# Side-chain substitutions in a nanobody designed against EthD

The nanobody covered a mostly helical surface of its target, the ethyl tert-butyl ether degradation protein EthD from the Terrabacteria group. The site mixed hydrophobic, polar and charged side chains and extended onto neighbouring strand residues.

Target sequence: MYRLTVLYPPPVDPDHFRTYYEEKHLPLARRLPNLRAMTYSLAVTGLARESPYFAIWAADFESAEVMQEALDSAVGRQLTADVPNYATGGALILHYPLHND

Starting nanobody sequence: QVQLQESGGGLVQAGGSLRLSCAASGTIIEISNMGWYRQAPGKQREWVAGIFILGETKYADFVKGRFTISRDNAKNTVFLQMNSLKPEDTAVYYCNRFDRRTREGSGPWGKGTQVTVSS

Structure prediction before any mutation:
């Protein structure tokens, strides 16, 4: 399994982020080809310190190649172009293999 | 909306170097296949170089090791370092997102930046 993770720092307008993300962005994200799992939270909290992130999203793919094909698809390109519509605090994008124990 | 702004072109003598920049807005270049194209007068636009989502780079055969594509994800900017320039490199240079399989540009085109190589 291979994971794509997006961490969102606080946006200028958190209410716009929540509304747009859930009503416009996430429905599009669910259409990524070959998506194995997708999770998110708009309620990210630090354990001992205040979180530097407002929101987190993660998607699982079978491999890095499958993830790349999904991002290069029509849906993937639409998603990439849509992020600036809500993520005024930017986005930190991470990808990594998963190991089960 | 996706907007792409190319810069860094100019007049240079053969054997010289130029560094092109492509500033992007309305998209995230880090998770896009980004490429450079060129169009000489009377010719079709042709793919020059690409940097893929996972960071691999590829070049058209005519580049022959003279050009290097790179990106700065924090600045949302793609670069083309052009060395050992030849008069046949004279063209307007464009950046765009591209389809991994076909190498066709998939977003709107910017104005481009003129590169002129004199002998």
């Amino acid at each position: 399994m291979y994971r794509l993770t997006v961490l969102y720092p606080p946006p200028v307008d958190p209410d716009h982020f929540r509304t747009y993300y859930e009503e416009k962005h996430l429905p599009l994200a669910r259409r990524l080809p070959n998506l194995r799992a997708m999770t998110y939270s708009l309620a990210v909290t630090g354990l001992a310190r205040e979180s530097p992130y407002f929101a987190i999203w993660a998607a699982d793919f079978e491999s890095a190649e499958v993830m790349q094909e999904a991002l290069d698809s029509a849906v993937g390109r639409q998603l990439t172009a849509d992020v600036p519509n809500y993520a005024t605090g930017g986005a930190l994008i991470l990808h990594y293999p998963l190991h089960n124990d | 909306q996706v907007q792409l702004q190319e810069s860094g072109g100019g007049l240079v003598q053969a054997g010289g170097s130029l560094r092109l920049s492509c500033a992007a807005s309305g998209t995230i270049i880090e998770i896009s296949n980004m490429g450079w194209y060129r169009q000489a007068p009377g010719k079709q636009r042709e793919w020059v170089a690409g940097i893929f989502i996972l960071g691999e780079t590829k070049y058209a055969d005519f580049v022959k090791g003279r050009f290097t594509i790179s990106r700065d994800n924090a600045k949302n900017t793609v670069f083309l370092q052009m060395n050992s320039l030849k008069p046949e490199d004279t063209a307007v240079y464009y950046c765009n997102r591209f389809d991994r399989r076909t190498r066709e540009g998939s977003g709107p085109w910017g104005k481009g930046t003129q590169v002129t190589v004199s002998s």

Residues are numbered sequentially along each chain, not by an antibody scheme. In the starting design, the binder's CDR1 loop contacted target L71, D72, T80, V83 and I93. CDR2 lay against target A64, Q68 and L71, and CDR3 reached target Q68, E69, D72 and R77.

All structures and binding effects were computed rather than measured, so they may not hold in reality. Each variant was made from, and compared with, the best design up to that point, called the reference.

## 1. I53D and L54Y

Two CDR2 substitutions, I53D and L54Y, were made together. Binder I53 had rested against target Q68 and L71, while binder L54 had touched target A64 and Q68, with a backbone hydrogen bond to the latter. Predicted binding was far weaker. The variant could not be placed reliably on the target. A charge beside target L71 may have been costly, but its effect could not be separated from that of the bulky tyrosine.

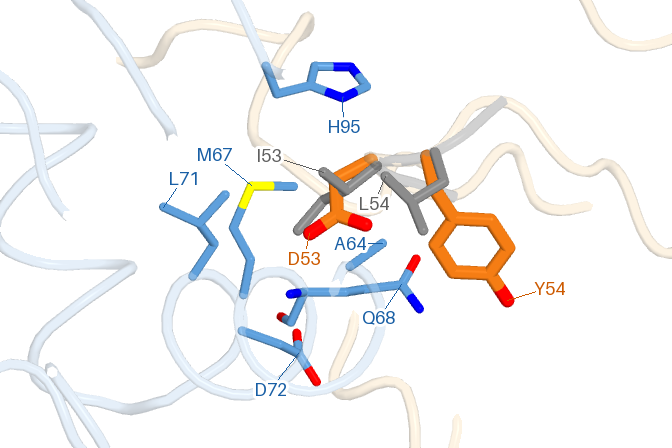
I53D and L54Y laid onto the reference pose near target A64, Q68 and L71, with old side chains gray, new ones orange and target residues blue. These views use one predicted model apiece and draw its polar contacts as dashes; the discussion ignores those that don't recur across predictions.

## 2. L54E

L54E put an acidic side chain in place of the leucine that lay against target A64 and Q68. The result was much weaker predicted binding, with no dependable pose. A carboxylate is costly to remove from water and probably made a poor replacement for leucine's nonpolar contact.

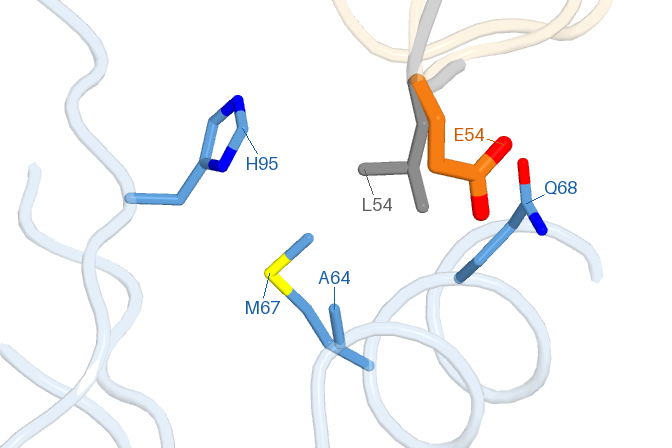
L54E laid onto the reference pose, with target A64, M67, Q68 and H95.

## 3. F98G

F98G removed a CDR3 aromatic side chain from a residue that only grazed target D72. Predicted binding was essentially unchanged, and the reference was retained. Glycine grazed the same residue, suggesting that the ring had contributed little. Elsewhere, binder I53 gained a backbone hydrogen bond to target Q68, and binder R100 lost its salt bridge with target E69.

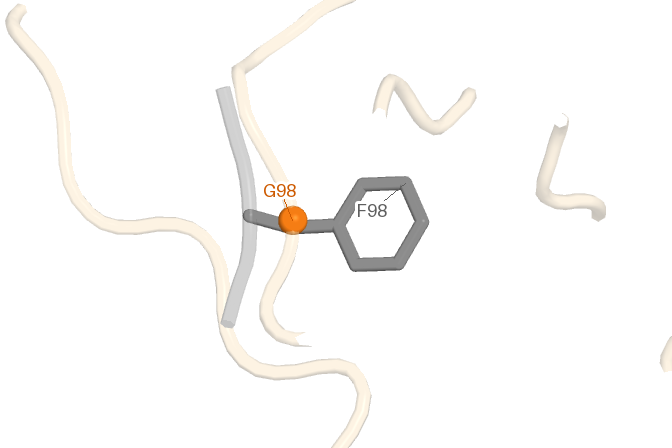
F98G, with no target residue near enough to be drawn.

## 4. I53F

In I53F, an aromatic ring replaced the isoleucine that contacted target Q68 and L71. This variant had weaker predicted binding, and its placement was uncertain. Because phenylalanine is also hydrophobic, size or shape probably mattered at this position.

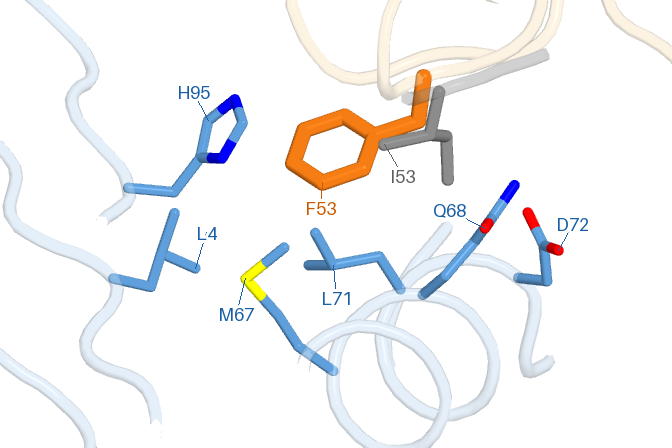
I53F among target residues including M67, Q68, L71 and D72.

## 5. I28G

Binder I28 in CDR1 sat against target T80, V83 and I93, and I28G deleted its side chain. Predicted binding weakened, and no reliable arrangement of the complex emerged. The likely cost was the loss of cover for this largely nonpolar patch, although glycine may also have loosened the loop.

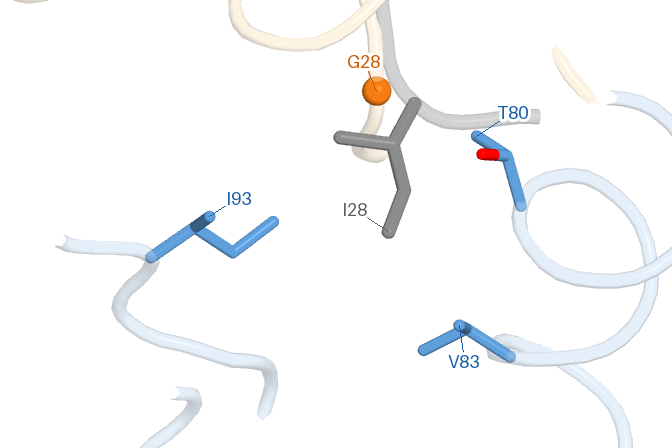
I28G beside target T80, V83 and I93.

## 6. I31Q

I31Q introduced a polar amide where isoleucine had touched target L71, T80 and I93. Binding was predicted to be far weaker. There was no trustworthy pose to inspect, but these mostly hydrophobic surroundings plausibly offered glutamine too few hydrogen bonds to replace those it makes with water.

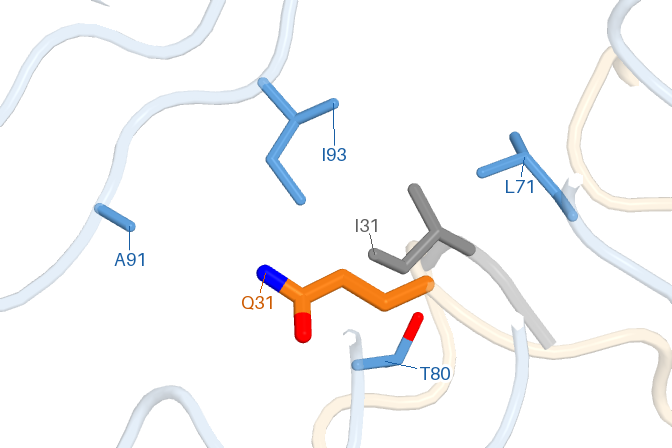
I31Q with target L71, T80, A91 and I93.

## 7. L54H

L54H exchanged the leucine next to target A64 and Q68 for histidine. Predicted binding was weaker than for the reference, and the binding geometry was unresolved. A flat, polar ring may have matched this surface less well than an aliphatic side chain.

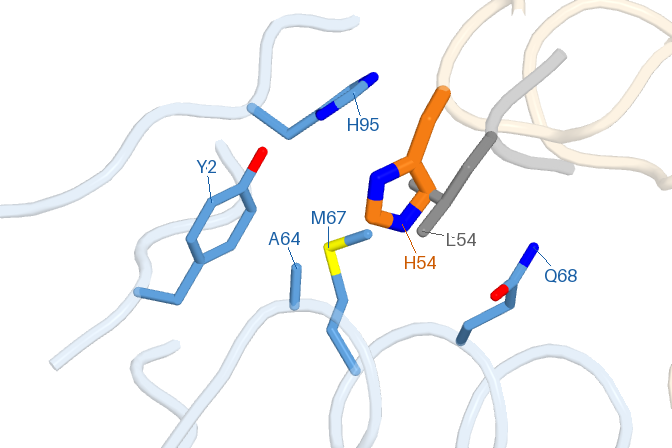
L54H near target Y2, A64, M67, Q68 and H95.

## 8. E30D and R100N

This variant combined E30D in CDR1 with R100N in CDR3. Binder E30 had only brushed target I93, whereas binder R100 had contacted target Q68, formed a salt bridge with target E69 and made a backbone hydrogen bond to target D72. Together the substitutions gave weaker predicted binding and no well-defined pose. Losing arginine's reach and charge was a possible cause, but neither change was tested alone, and variant 3 had lost the salt bridge without a net penalty.

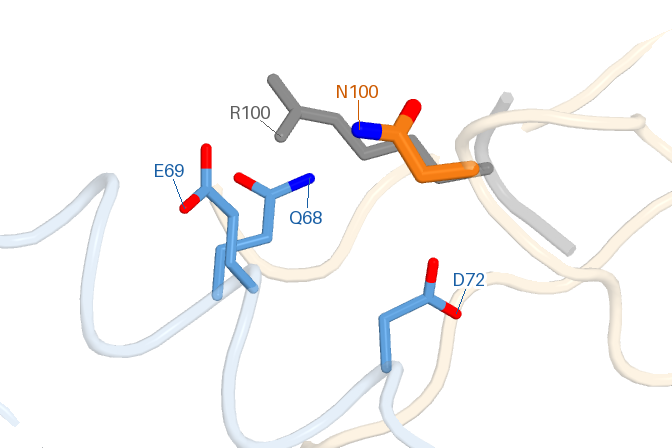
R100N with target Q68, E69 and D72.

## 9. G26E

G26E added a charged side chain at a CDR1 position in marginal contact with target A81 and P84. Weaker predicted binding followed, without a reliable placement. The contacts did not explain this, although the loop may have needed the backbone freedom of glycine.

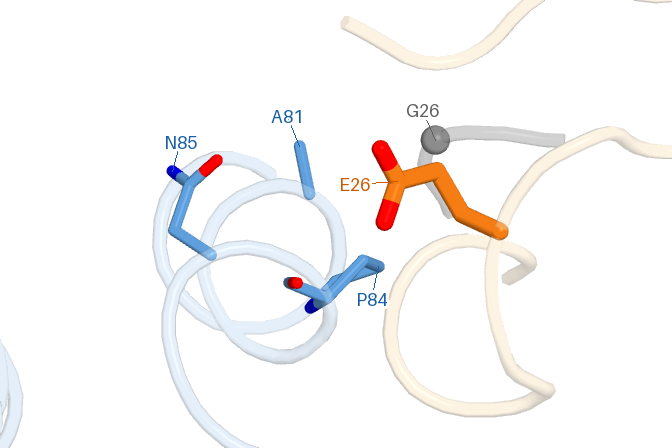
G26E laid onto the reference pose near target A81, P84 and N85.

## 10. N33S and R101H

N33S shortened a CDR1 residue that was hydrogen-bonded to target D72, and R101H replaced a CDR3 arginine that scarcely reached target E69. Predicted binding was stronger, and the variant became the reference, carrying both substitutions forward.

Binder S33 kept a hydrogen bond to target D72 and added a backbone one, while binder H101 lay against target E69 and hydrogen-bonded to it. Binder I53 gained a backbone hydrogen bond to target Q68 and contact with target D72. That aspartate no longer had the like charge of binder D99 close by, though it also lost the backbone hydrogen bond from binder R100. Better pairing with the two acidic target residues probably helped, but neither substitution could be credited individually.

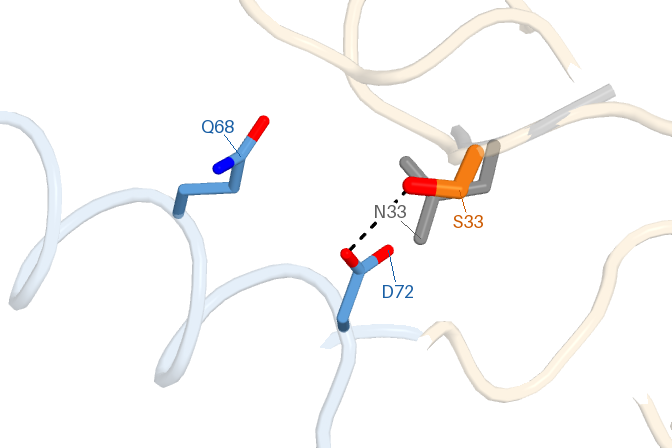
N33S beside target Q68 and D72.

## 11. L54I

L54I moved the branch point of the side chain that touched target A64 and Q68. The substitution weakened predicted binding. Isoleucine contacted target Q68 and H95, but lacked leucine's contact with A64 and its backbone hydrogen bond to Q68. As the two residues are isomers, the position appeared sensitive to shape.

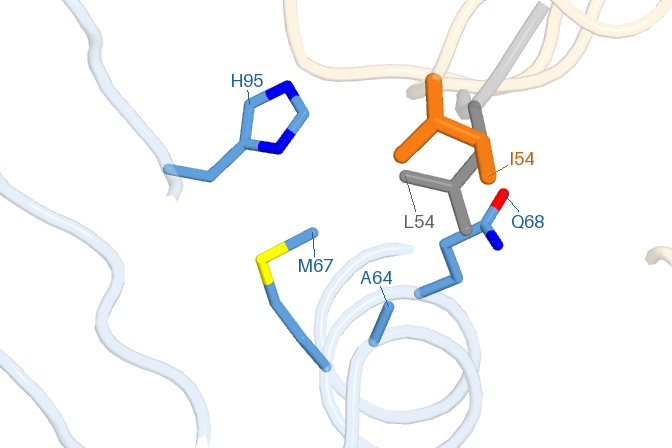
L54I with target A64, M67, Q68 and H95.

## 12. F52L

F52L placed a smaller hydrophobic residue in CDR2, where phenylalanine had made only glancing contact with target Q68. Predicted binding became stronger, and F52L joined N33S and R101H in the reference. Binder L52 now packed against target Q68, while binder R100 ceased to do so. Leucine may have settled against the glutamine more easily than the rigid ring could.

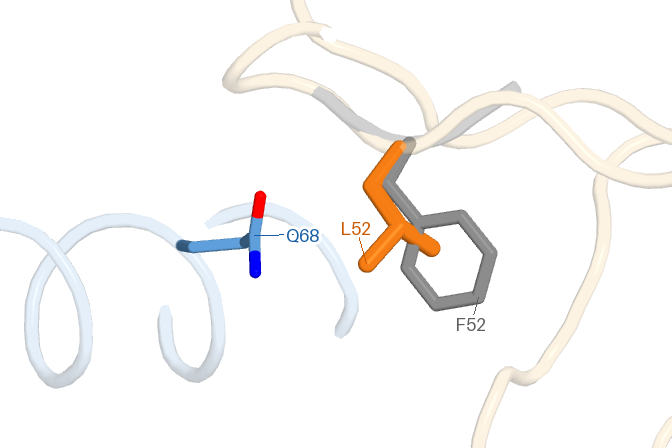
F52L next to target Q68.

## 13. I53N

In the reference, binder I53 touched target Q68, L71 and D72 and made a backbone hydrogen bond to Q68. With I53N, predicted binding was far weaker, and the complex could not be modelled with confidence. Asparagine is close to isoleucine in size but polar, which pointed to a need for nonpolar contact near target L71. That reading also fitted the aspartate-containing variant 1.

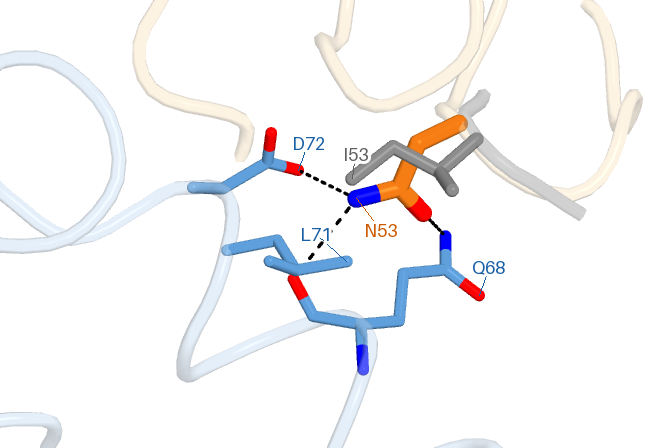
I53N with target Q68, L71 and D72.

## 14. L54F

L54F enlarged the hydrophobic residue lying against target A64 and Q68. The variant was predicted to bind more weakly. Phenylalanine touched target A64, M67, Q68 and H95, but the backbone hydrogen bond to Q68 disappeared, as did the packing of binder L52 against that residue. The ring may have gained its wider contact by disturbing the fit of CDR2.

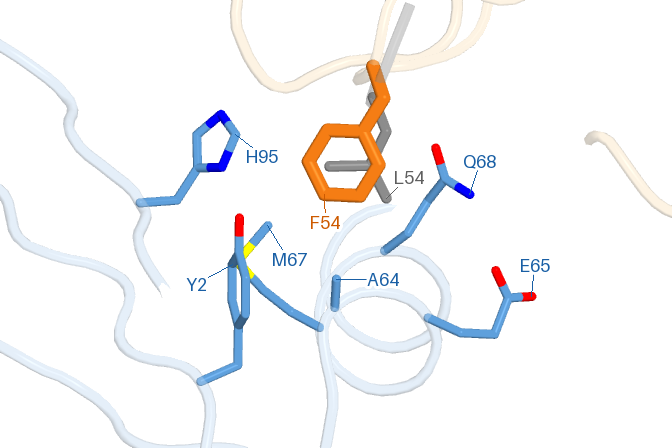
L54F among target residues including A64, M67, Q68 and H95.

## 15. S32H

S32H replaced a small CDR1 residue that lightly touched target D72 and T80. Predicted binding came out weaker. Histidine packed against target R77 and T80 and formed hydrogen bonds to target T80 and the backbone of target L71. These added contacts did not account for the outcome, though burying a polar ring may have cost more than they returned.

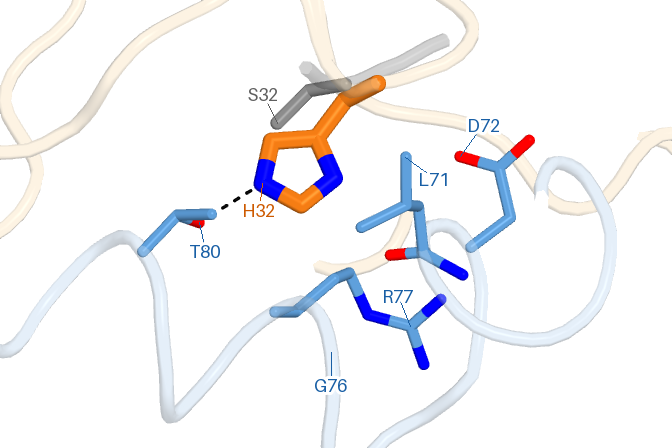
S32H near target L71, D72, G76, R77 and T80.

## 16. I53L

I53L substituted an isomer for the isoleucine resting on target Q68, L71 and D72. Relative to the reference, predicted binding was weaker. Leucine preserved the backbone hydrogen bond and the contacts with target Q68 and L71, but lost the one with D72. Binder L52 also stopped packing against target Q68. Isoleucine's branching close to the backbone seemed to suit both the site and the neighbouring loop residue.

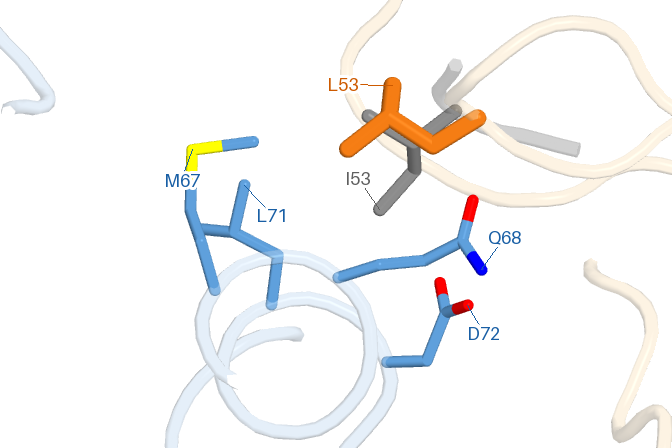
I53L with target M67, Q68, L71 and D72.

## 17. S32H and S106V

S32H was paired with S106V in CDR3. Binder S32 had been at the edge of contact with target D72 and T80, and binder S106 had leaned on target R77. The pair produced weaker predicted binding. Histidine made the same contacts as in variant 15, and valine stayed against target R77. Packing was lost between binder I28 and target V83, and between binder L52 and target Q68. Valine did not rescue the histidine substitution, and its own effect remained unknown.

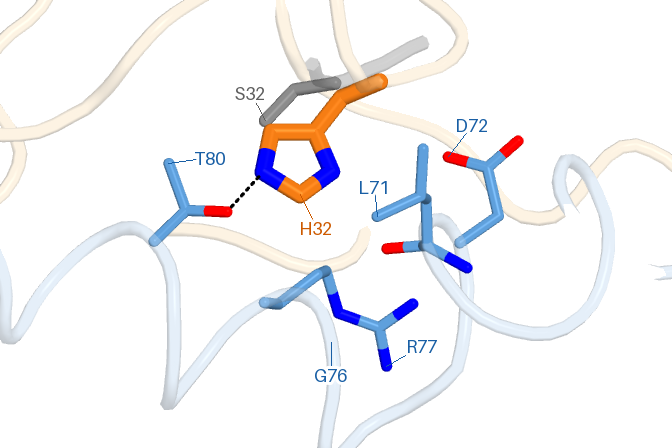
S32H in the double variant, with target L71, D72, G76, R77 and T80.

## 18. R97Y

R97Y changed a CDR3 arginine that, in the reference, lay against target R77 and brought two positive charges together. Predicted binding was far stronger, and the substitution was kept.

Tyrosine maintained the contact with target R77, and binder F98 gained a backbone hydrogen bond to the same residue. Packing was lost between binder I31 and target L71, binder H101 and target E69, and binder S106 and target R77. The gain probably came from relieving charge repulsion while offering the target arginine an aromatic ring, a common partner for its guanidinium group.

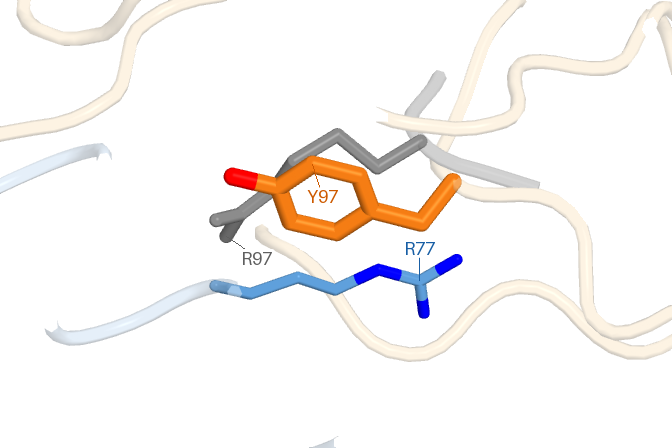
R97Y beside target R77.

## The resulting design

The best design carried N33S, F52L, R97Y and R101H. Its predicted binding was far stronger than that of the starting nanobody, and its interface was modelled with confidence.

Final nanobody sequence: QVQLQESGGGLVQAGGSLRLSCAASGTIIEISSMGWYRQAPGKQREWVAGILILGETKYADFVKGRFTISRDNAKNTVFLQMNSLKPEDTAVYYCNYFDRHTREGSGPWGKGTQVTVSS

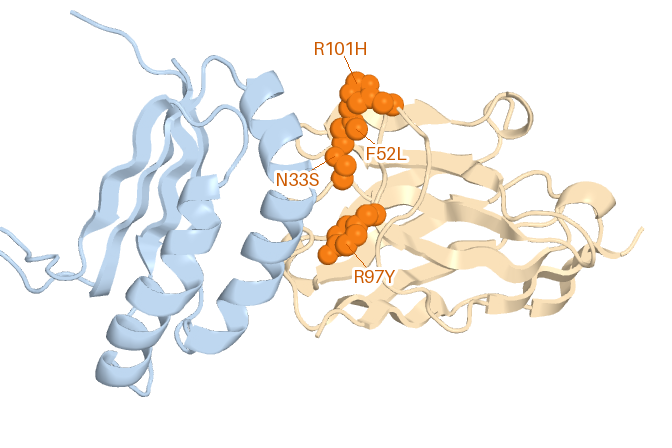
The whole final complex, with the target pale blue, the binder pale orange and side chains that differ from the start shown as orange spheres.

## What the predictions favor against EthD

The predictions favor aliphatic side chains of particular shapes in CDR1 and CDR2. Binder I28 and I31 together covered target T80, V83 and I93. Binder L52, I53 and L54 gathered around target Q68, with I53 also reaching target L71 and D72 and L54 reaching target A64. Binder I53 and L54 both made backbone hydrogen bonds to target Q68, and no replacement tried at either position matched them, even an isomer.

Around the target's charged residues, the predictions favor complementary or neutral partners. Binder S33 hydrogen-bonded to target D72, and binder R100 and H101 engaged target E69, although S33 and H101 were only tested together. Target R77 was met by an uncharged aromatic residue at binder position 97, supported by hydrogen bonds from binder S106 and the F98 backbone.

The predictions disfavor polar or charged side chains at binder positions 31, 53 and 54, aromatic rings at 53 and 54, and a positive charge at 97. They also argue against removing the side chain at 28, or introducing glutamate at 26 or histidine at 32. Additional contacts did not by themselves strengthen predicted binding, which appeared to depend more on close hydrophobic fit and on keeping like charges apart.